The surface this nanobody covers is one face of a helix and a neighbouring loop on a DUF4224 domain-containing protein from the Brucella/Ochrobactrum group. It runs from a largely hydrophobic patch to a stretch rich in glutamate and arginine. All structures and changes in binding here are computed, not measured.

Target: MNSAPQPALIDPRELTPTERKLLREVATYKFYRRRNGWAIPGQGSKVSLRSVDNLSRKHLISDRSECLRLTGVGQMVLAVMQERERAKTERKAAQ

Starting binder: QVQLVESGGGLVRTGGSLRLSCAASGSISGLLVFKWYRQAPGLQREWIATILFRQFIFYASSVEGRFTGSRENEETVYLYLNNLEPEDTAVYYCEVRPTFSTPSYWGQGTQVTVSS

Numbering is sequential along each chain and follows no antibody scheme. Each candidate makes replacements in the parent, the best binder so far, and is compared with it.

Problem: Binder Phe56, in CDR2, rests on target Leu9, Asp11 and Val80, while binder Tyr59 makes a backbone hydrogen bond to target Arg91. Will Phe56 to Tyr and Tyr59 to Glu let the binder engage more strongly?

Solution: No, far less strongly in the prediction, and no reliable pose emerges. A hydroxyl beside the hydrophobic patch or the new charge could be responsible.

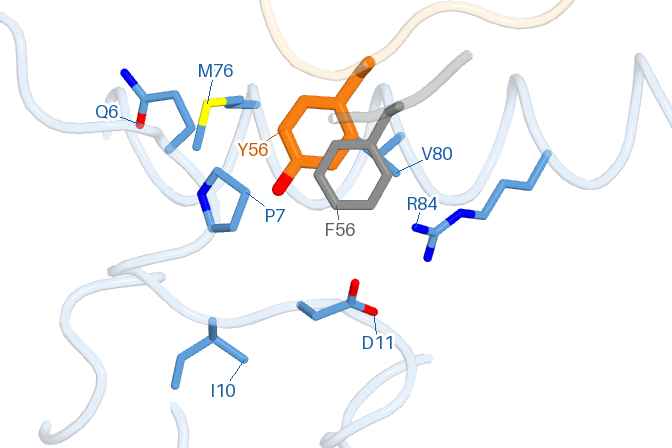
Phe56 to Tyr near target Asp11 and Val80, with the old side chain gray, the new orange and the target blue. The close-ups each come from a single predicted structure, whose polar contacts are dashed; only those that persist from model to model count as bonds in the text.

Problem: In CDR3, binder Arg97 forms a salt bridge with target Glu83 near the like-charged Arg86, and binder Thr99 touches target Ala79. How do Arg97 to Tyr and Thr99 to Trp alter recognition?

Solution: Predicted recognition is essentially unchanged, so the parent stays. The tyrosine hydrogen-bonds to target Glu83 and Arg86, and the tryptophan covers Gln75, Leu78 and Ala79 and hydrogen-bonds to Gln82. These gains may only offset the lost salt bridge.

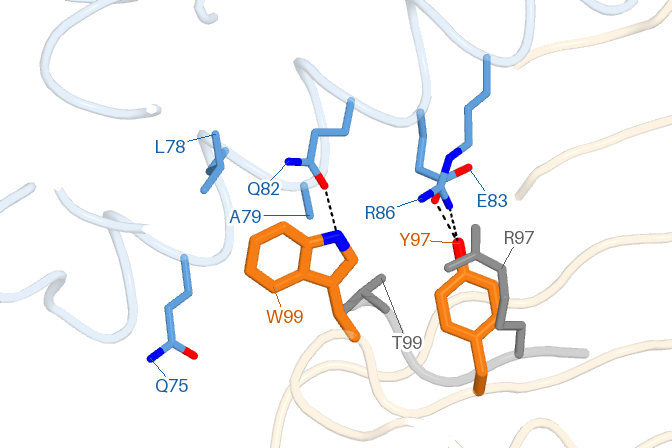
Arg97 to Tyr and Thr99 to Trp near target Ala79, Gln82, Glu83 and Arg86.

Problem: Binder Phe100, in CDR3, lies against target Leu78, Ala79 and Gln82. What does Phe100 to Leu do to affinity?

Solution: It raises predicted affinity, and this candidate becomes the parent. Leucine keeps target Leu78 and Ala79 and trades Gln82 for Gln75, perhaps fitting that end of the helix better.

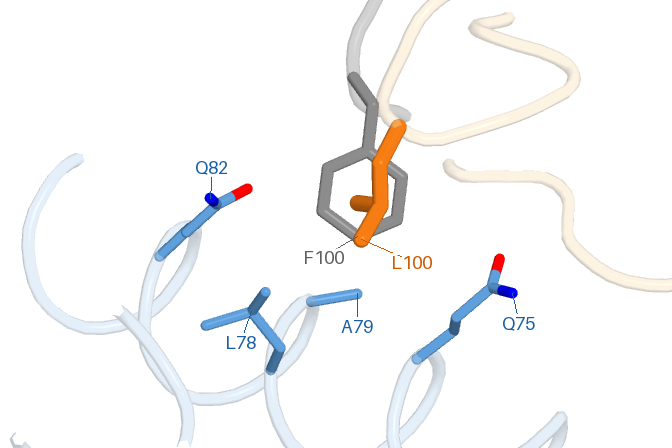
Phe100 to Leu near target Gln75, Leu78, Ala79 and Gln82.

Problem: Binder Thr50, in CDR2, touches target Glu83, and binder Leu100 meets target Gln75, Leu78 and Ala79. With Thr50 to Val and Leu100 to Phe, is binding increased, decreased or unchanged?

Solution: Predicted binding is greatly decreased. The binder docks differently, with the valine on target Met76 and the phenylalanine on Leu9, Ile10, Asp11 and Val80. Phenylalanine suited the starting pose, so losing threonine's hydroxyl may contribute.

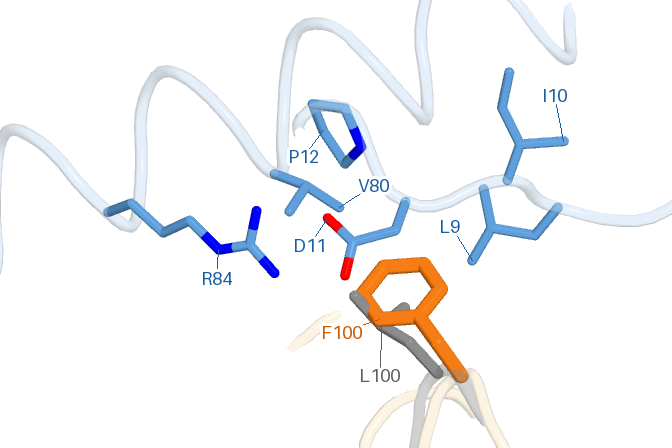
Leu100 to Phe, overlaid near target Leu9, Ile10, Asp11 and Val80.

Problem: Binder Lys35, in CDR1, pairs with target Glu83 near Arg86, and binder Tyr59 has its backbone bond to target Arg91. Do Lys35 to Tyr and Tyr59 to Pro tighten or loosen the complex?

Solution: They loosen the modelled complex severely, leaving no dependable pose. One replacement removes a charge partner and the other may distort the backbone, but their effects cannot be separated.

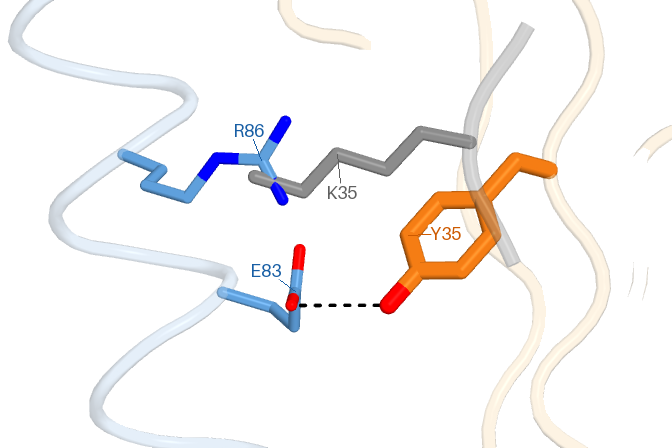
Lys35 to Tyr near target Glu83 and Arg86.

Problem: Binder Leu52, in CDR2, sits on target Ala79, Val80 and Glu83, and binder Tyr59 bonds to target Arg91. Will Leu52 to Ile and Tyr59 to Thr strengthen engagement?

Solution: No, predicted engagement is about as strong, and the parent stays. Isoleucine keeps target Ala79 and Val80, while threonine only grazes Arg91. Packing on target Glu83 and Ala87 thins, possibly balanced by a new backbone hydrogen bond between binder Leu100 and target Gln75.

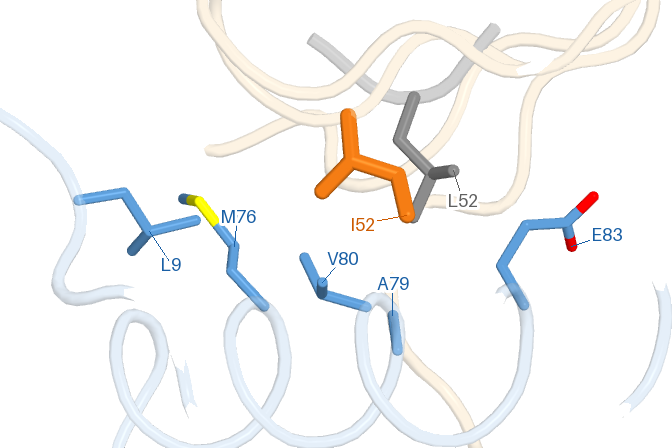
Leu52 to Ile near target Ala79, Val80 and Glu83.

Problem: Binder Phe53, in CDR2, covers target Leu9, Met76 and Val80. How does Phe53 to Gly alter recognition?

Solution: Modelled recognition hardly changes, and the parent is kept. Glycine merely brushes target Gln6 and Met76. The contacts do not explain why losing a whole ring costs so little.

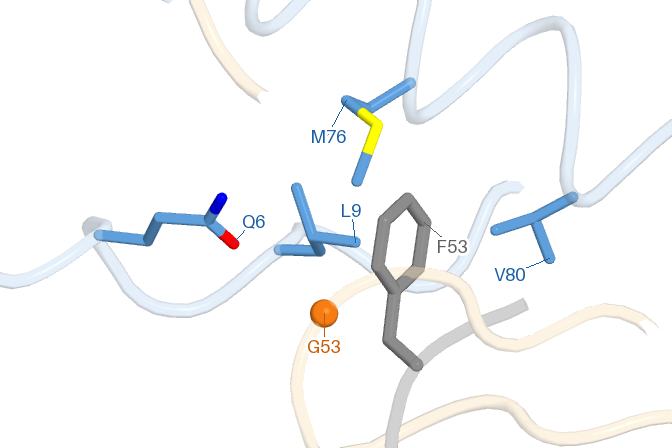
Phe53 to Gly near target Leu9, Met76 and Val80.

Problem: Binder Phe58, in CDR2, lies along target Glu83, Arg84 and Ala87. What does Phe58 to Leu do to affinity?

Solution: It reduces predicted affinity. Leucine reaches only target Glu83, and binder Phe56 swaps target Asp11 for Arg84. A broad ring probably spans this part of the helix better, since even charged side chains offer carbon stems to lean on.

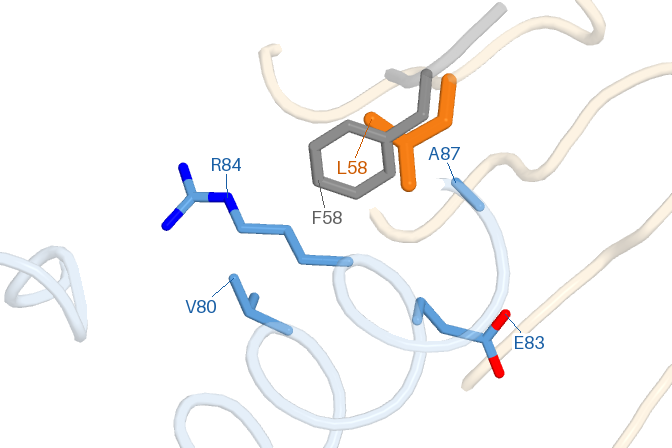
Phe58 to Leu near target Glu83, Arg84 and Ala87.

Problem: Binder Phe56 touches target Asp11 and Val80, and binder Phe58 spans target Glu83, Arg84 and Ala87. How would you classify binding after Phe56 to Met and Phe58 to Asp?

Solution: Decreased, in the prediction. Methionine meets target Leu9, Asp11 and Val80, and aspartate forms salt bridges with Arg13 and Arg84. However, the pose shifts and binder framework residue Trp47 leaves target Ala87 and Glu90. The new charge pairs apparently cannot repay the lost packing.

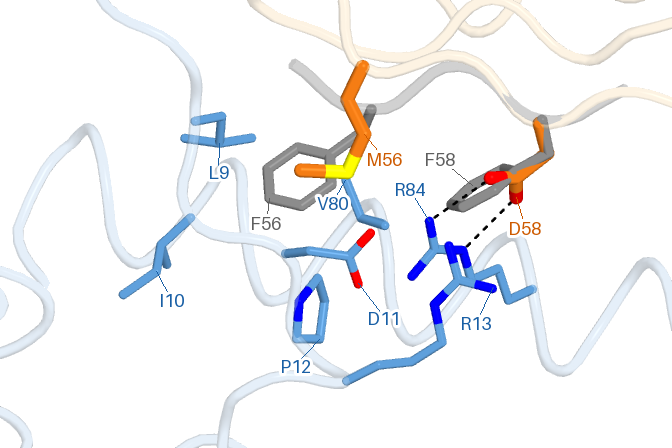
Phe56 to Met and Phe58 to Asp, overlaid near target Asp11, Arg13, Val80 and Arg84.

Problem: In CDR1, binder Leu31 has no lasting target contact, while binder Val33 touches target Glu83. Do Leu31 to Ser and Val33 to Lys tighten or loosen the complex?

Solution: They loosen the modelled complex sharply. The lysine pairs with target Glu83 but also approaches Arg86. With binder Lys35 and Arg97 already nearby, it may crowd in too much positive charge, though the serine could matter too.

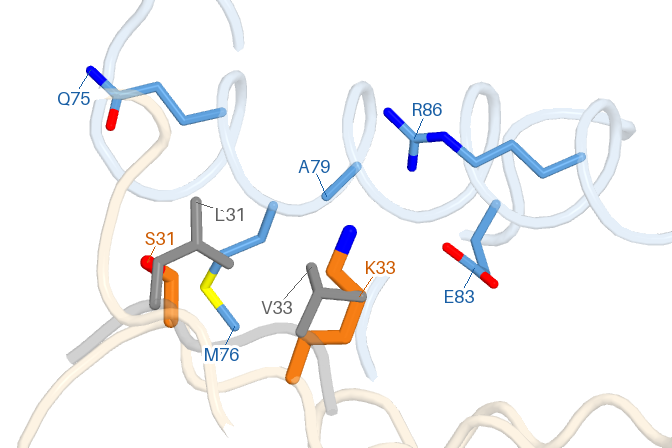
Leu31 to Ser and Val33 to Lys near target Met76, Glu83 and Arg86.

Problem: The parent's Val33 sits against target Glu83. Will Val33 to Glu alone let the binder engage more strongly?

Solution: No, predicted engagement is far weaker, with no trustworthy pose. Repulsion from target Glu83 is a likely cause. Taken with the lysine candidate, this suggests a place for a small, uncharged side chain.

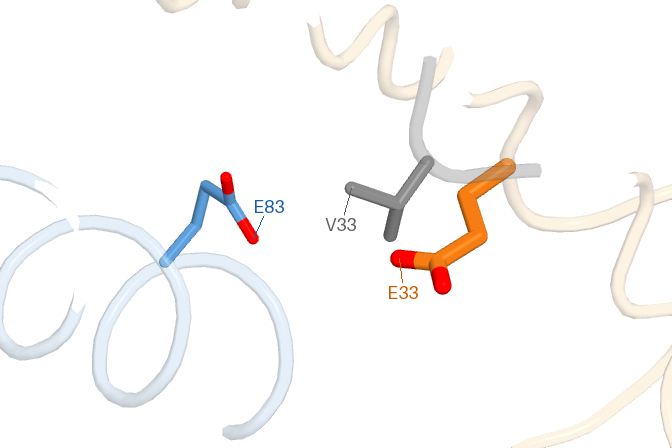
Val33 to Glu near target Glu83.

Problem: Binder Phe58 covers target Glu83, Arg84 and Ala87, while binder Thr99 has no steady contact in this parent. How do Phe58 to Trp and Thr99 to Val alter recognition?

Solution: Predicted recognition improves, and both replacements carry forward. Tryptophan keeps the old ring's partners and adds target Val80, valine settles on Ala79, and binder Trp47 reaches target Arg91. Wider nonpolar coverage probably helps, though neither replacement can take the credit alone.

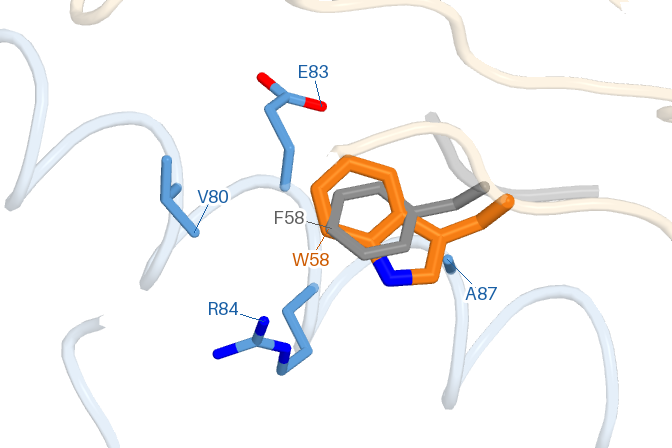
Phe58 to Trp near target Val80, Glu83, Arg84 and Ala87.

Problem: Binder Leu52 now touches target Ala79 and Val80, and binder Leu100 meets target Gln75, Leu78, Ala79 and Gln82. What do Leu52 to Ile and Leu100 to Ala do to affinity?

Solution: They reduce predicted affinity. Isoleucine contacts target Val80 and Glu83, while alanine scarcely reaches Gln75. Because the isoleucine was tolerated in an earlier pairing, the shortened CDR3 side chain is the likelier cause.

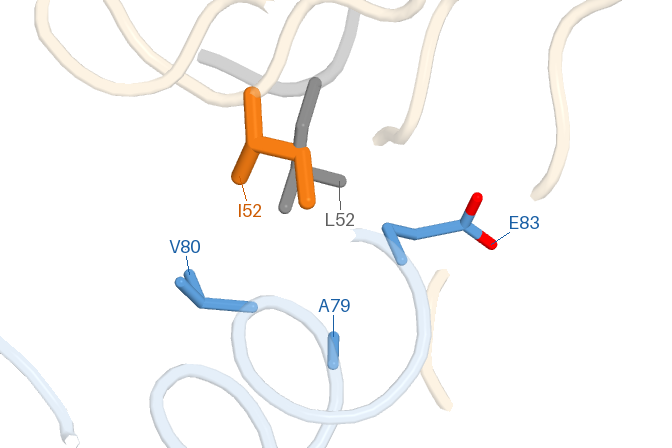
Leu52 to Ile near target Ala79, Val80 and Glu83.

Problem: Binder Arg54, in CDR2, skims target Gln6 and Leu9, and binder Leu100 rests on target Gln75, Leu78, Ala79 and Gln82. With Arg54 to Lys and Leu100 to Tyr, is binding increased, decreased or unchanged?

Solution: Predicted binding is increased, making this the parent. The new lysine has no steady contact, but tyrosine lies on target Gln75, Leu78 and Ala79 and hydrogen-bonds to the backbone of Gln75 and Ala79. Binder Lys35 also gains a salt bridge with target Glu90. Tyrosine's polar anchoring plausibly helps, although it is not tested alone.

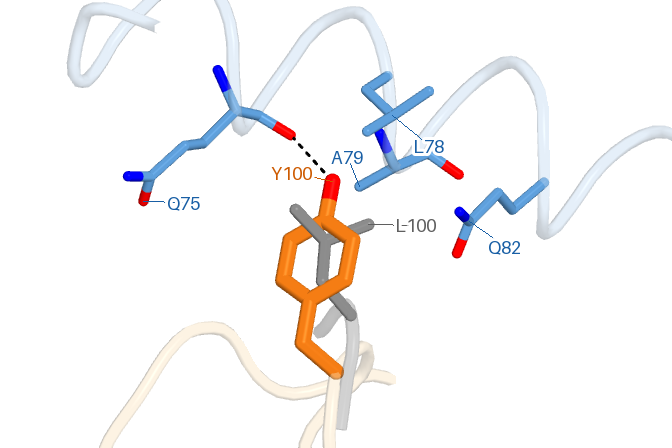
Leu100 to Tyr near target Gln75, Leu78 and Ala79.

Problem: Binder Trp58 spans target Val80, Glu83, Arg84 and Ala87, and binder Val99 touches target Ala79. Do Trp58 to Gln and Val99 to Ala tighten or loosen the complex?

Solution: They loosen the modelled complex greatly, and the binder's placement becomes uncertain. Both remove nonpolar surface that probably holds it against the helix.

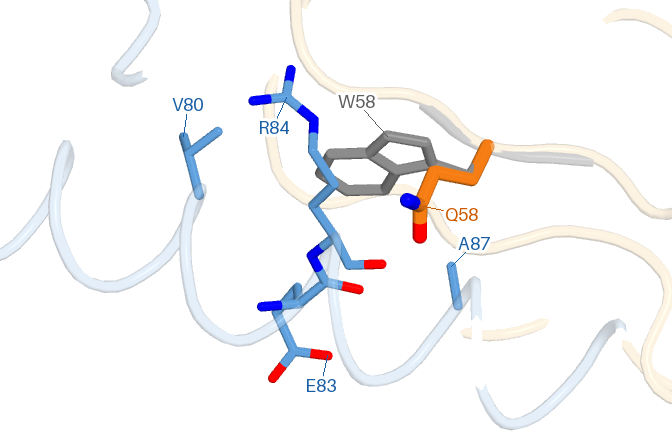
Trp58 to Gln, overlaid near target Val80, Glu83, Arg84 and Ala87.

Problem: Binder Phe56 covers target Leu9, Asp11 and Val80, while binder Tyr100 holds target Gln75, Leu78 and Ala79. Will Phe56 to Asp and Tyr100 to Gln strengthen engagement?

Solution: No, predicted engagement is much weaker. The pose shifts, with aspartate forming a salt bridge to target Arg84 and glutamine resting on Met76. These polar side chains seem poor substitutes for the rings.

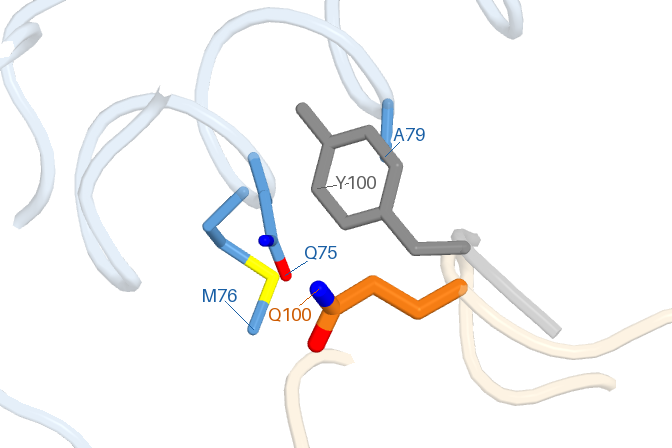
Tyr100 to Gln, overlaid near target Gln75, Met76 and Ala79.

Problem: The same binder rings sit against target Leu9, Asp11 and Val80, and against Gln75, Leu78 and Ala79. How do Phe56 to Leu and Tyr100 to Gly alter recognition?

Solution: Predicted recognition worsens drastically, with no convincing pose. Glycine gives up tyrosine's packing and hydroxyl and may make CDR3 floppier. The leucine's share of the loss is unknown.

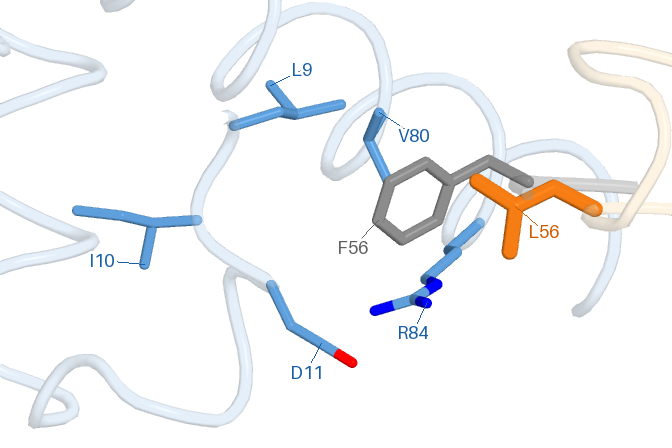
Phe56 to Leu near target Leu9, Asp11 and Val80.

Problem: Binder Tyr59 makes its backbone bond to target Arg91, and binder Arg97 pairs with target Glu83 near Arg86. What do Tyr59 to Phe and Arg97 to Glu do to affinity?

Solution: They reduce predicted affinity steeply. Phenylalanine preserves the backbone bond, which points toward the charge reversal. Glutamate pairs with target Arg86 but probably repels Glu83, while binder Lys35 switches from target Glu90 to Glu83 and binder Tyr100 loses target Ala79.

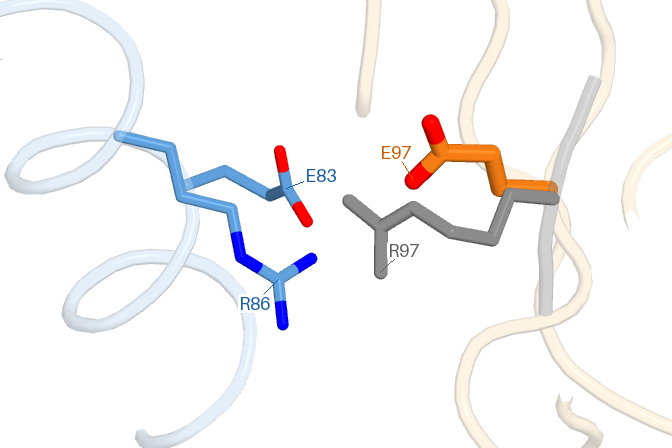
Arg97 to Glu near target Glu83 and Arg86.

The best design overall carries Arg54 to Lys, Phe58 to Trp, Thr99 to Val and Phe100 to Tyr. It is predicted to bind far better than the start, with a confidently modelled interface.

Final binder: QVQLVESGGGLVRTGGSLRLSCAASGSISGLLVFKWYRQAPGLQREWIATILFKQFIWYASSVEGRFTGSRENEETVYLYLNNLEPEDTAVYYCEVRPVYSTPSYWGQGTQVTVSS

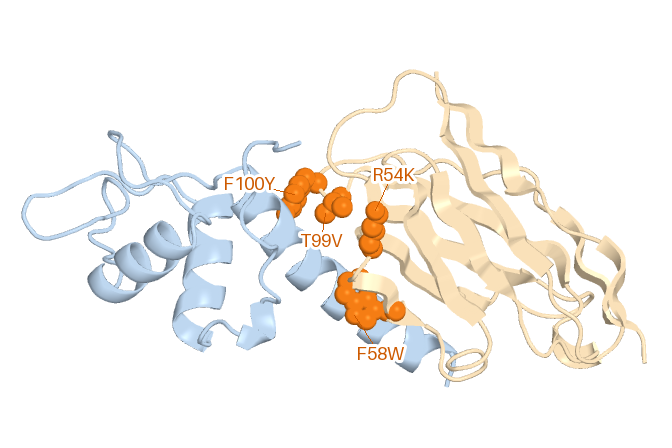
The final complex, with the target pale blue, the binder pale orange and side chains that differ from the start as orange spheres.

The predictions favor broad packing along this target's helix. Binder position 58 wants a large aromatic, with tryptophan spanning target Val80 to Ala87. Binder position 100 suits leucine or tyrosine reaching target Gln75, and tyrosine adds hydrogen bonds to the helix backbone. The best design also keeps Phe56 between the target's loop and helix, with nonpolar residues at binder positions 52 and 99, while the ring at 53 appears dispensable.

Around target Glu83, the predictions favor a small neutral residue at binder position 33 and a positive or hydrogen-bonding one at 97. They argue against charge at 33, acids at 56, 58 or 97, and smaller side chains at 58 or tiny ones at 100, though much of that evidence comes from paired replacements. On this surface, a new salt bridge is not expected to make up for lost packing.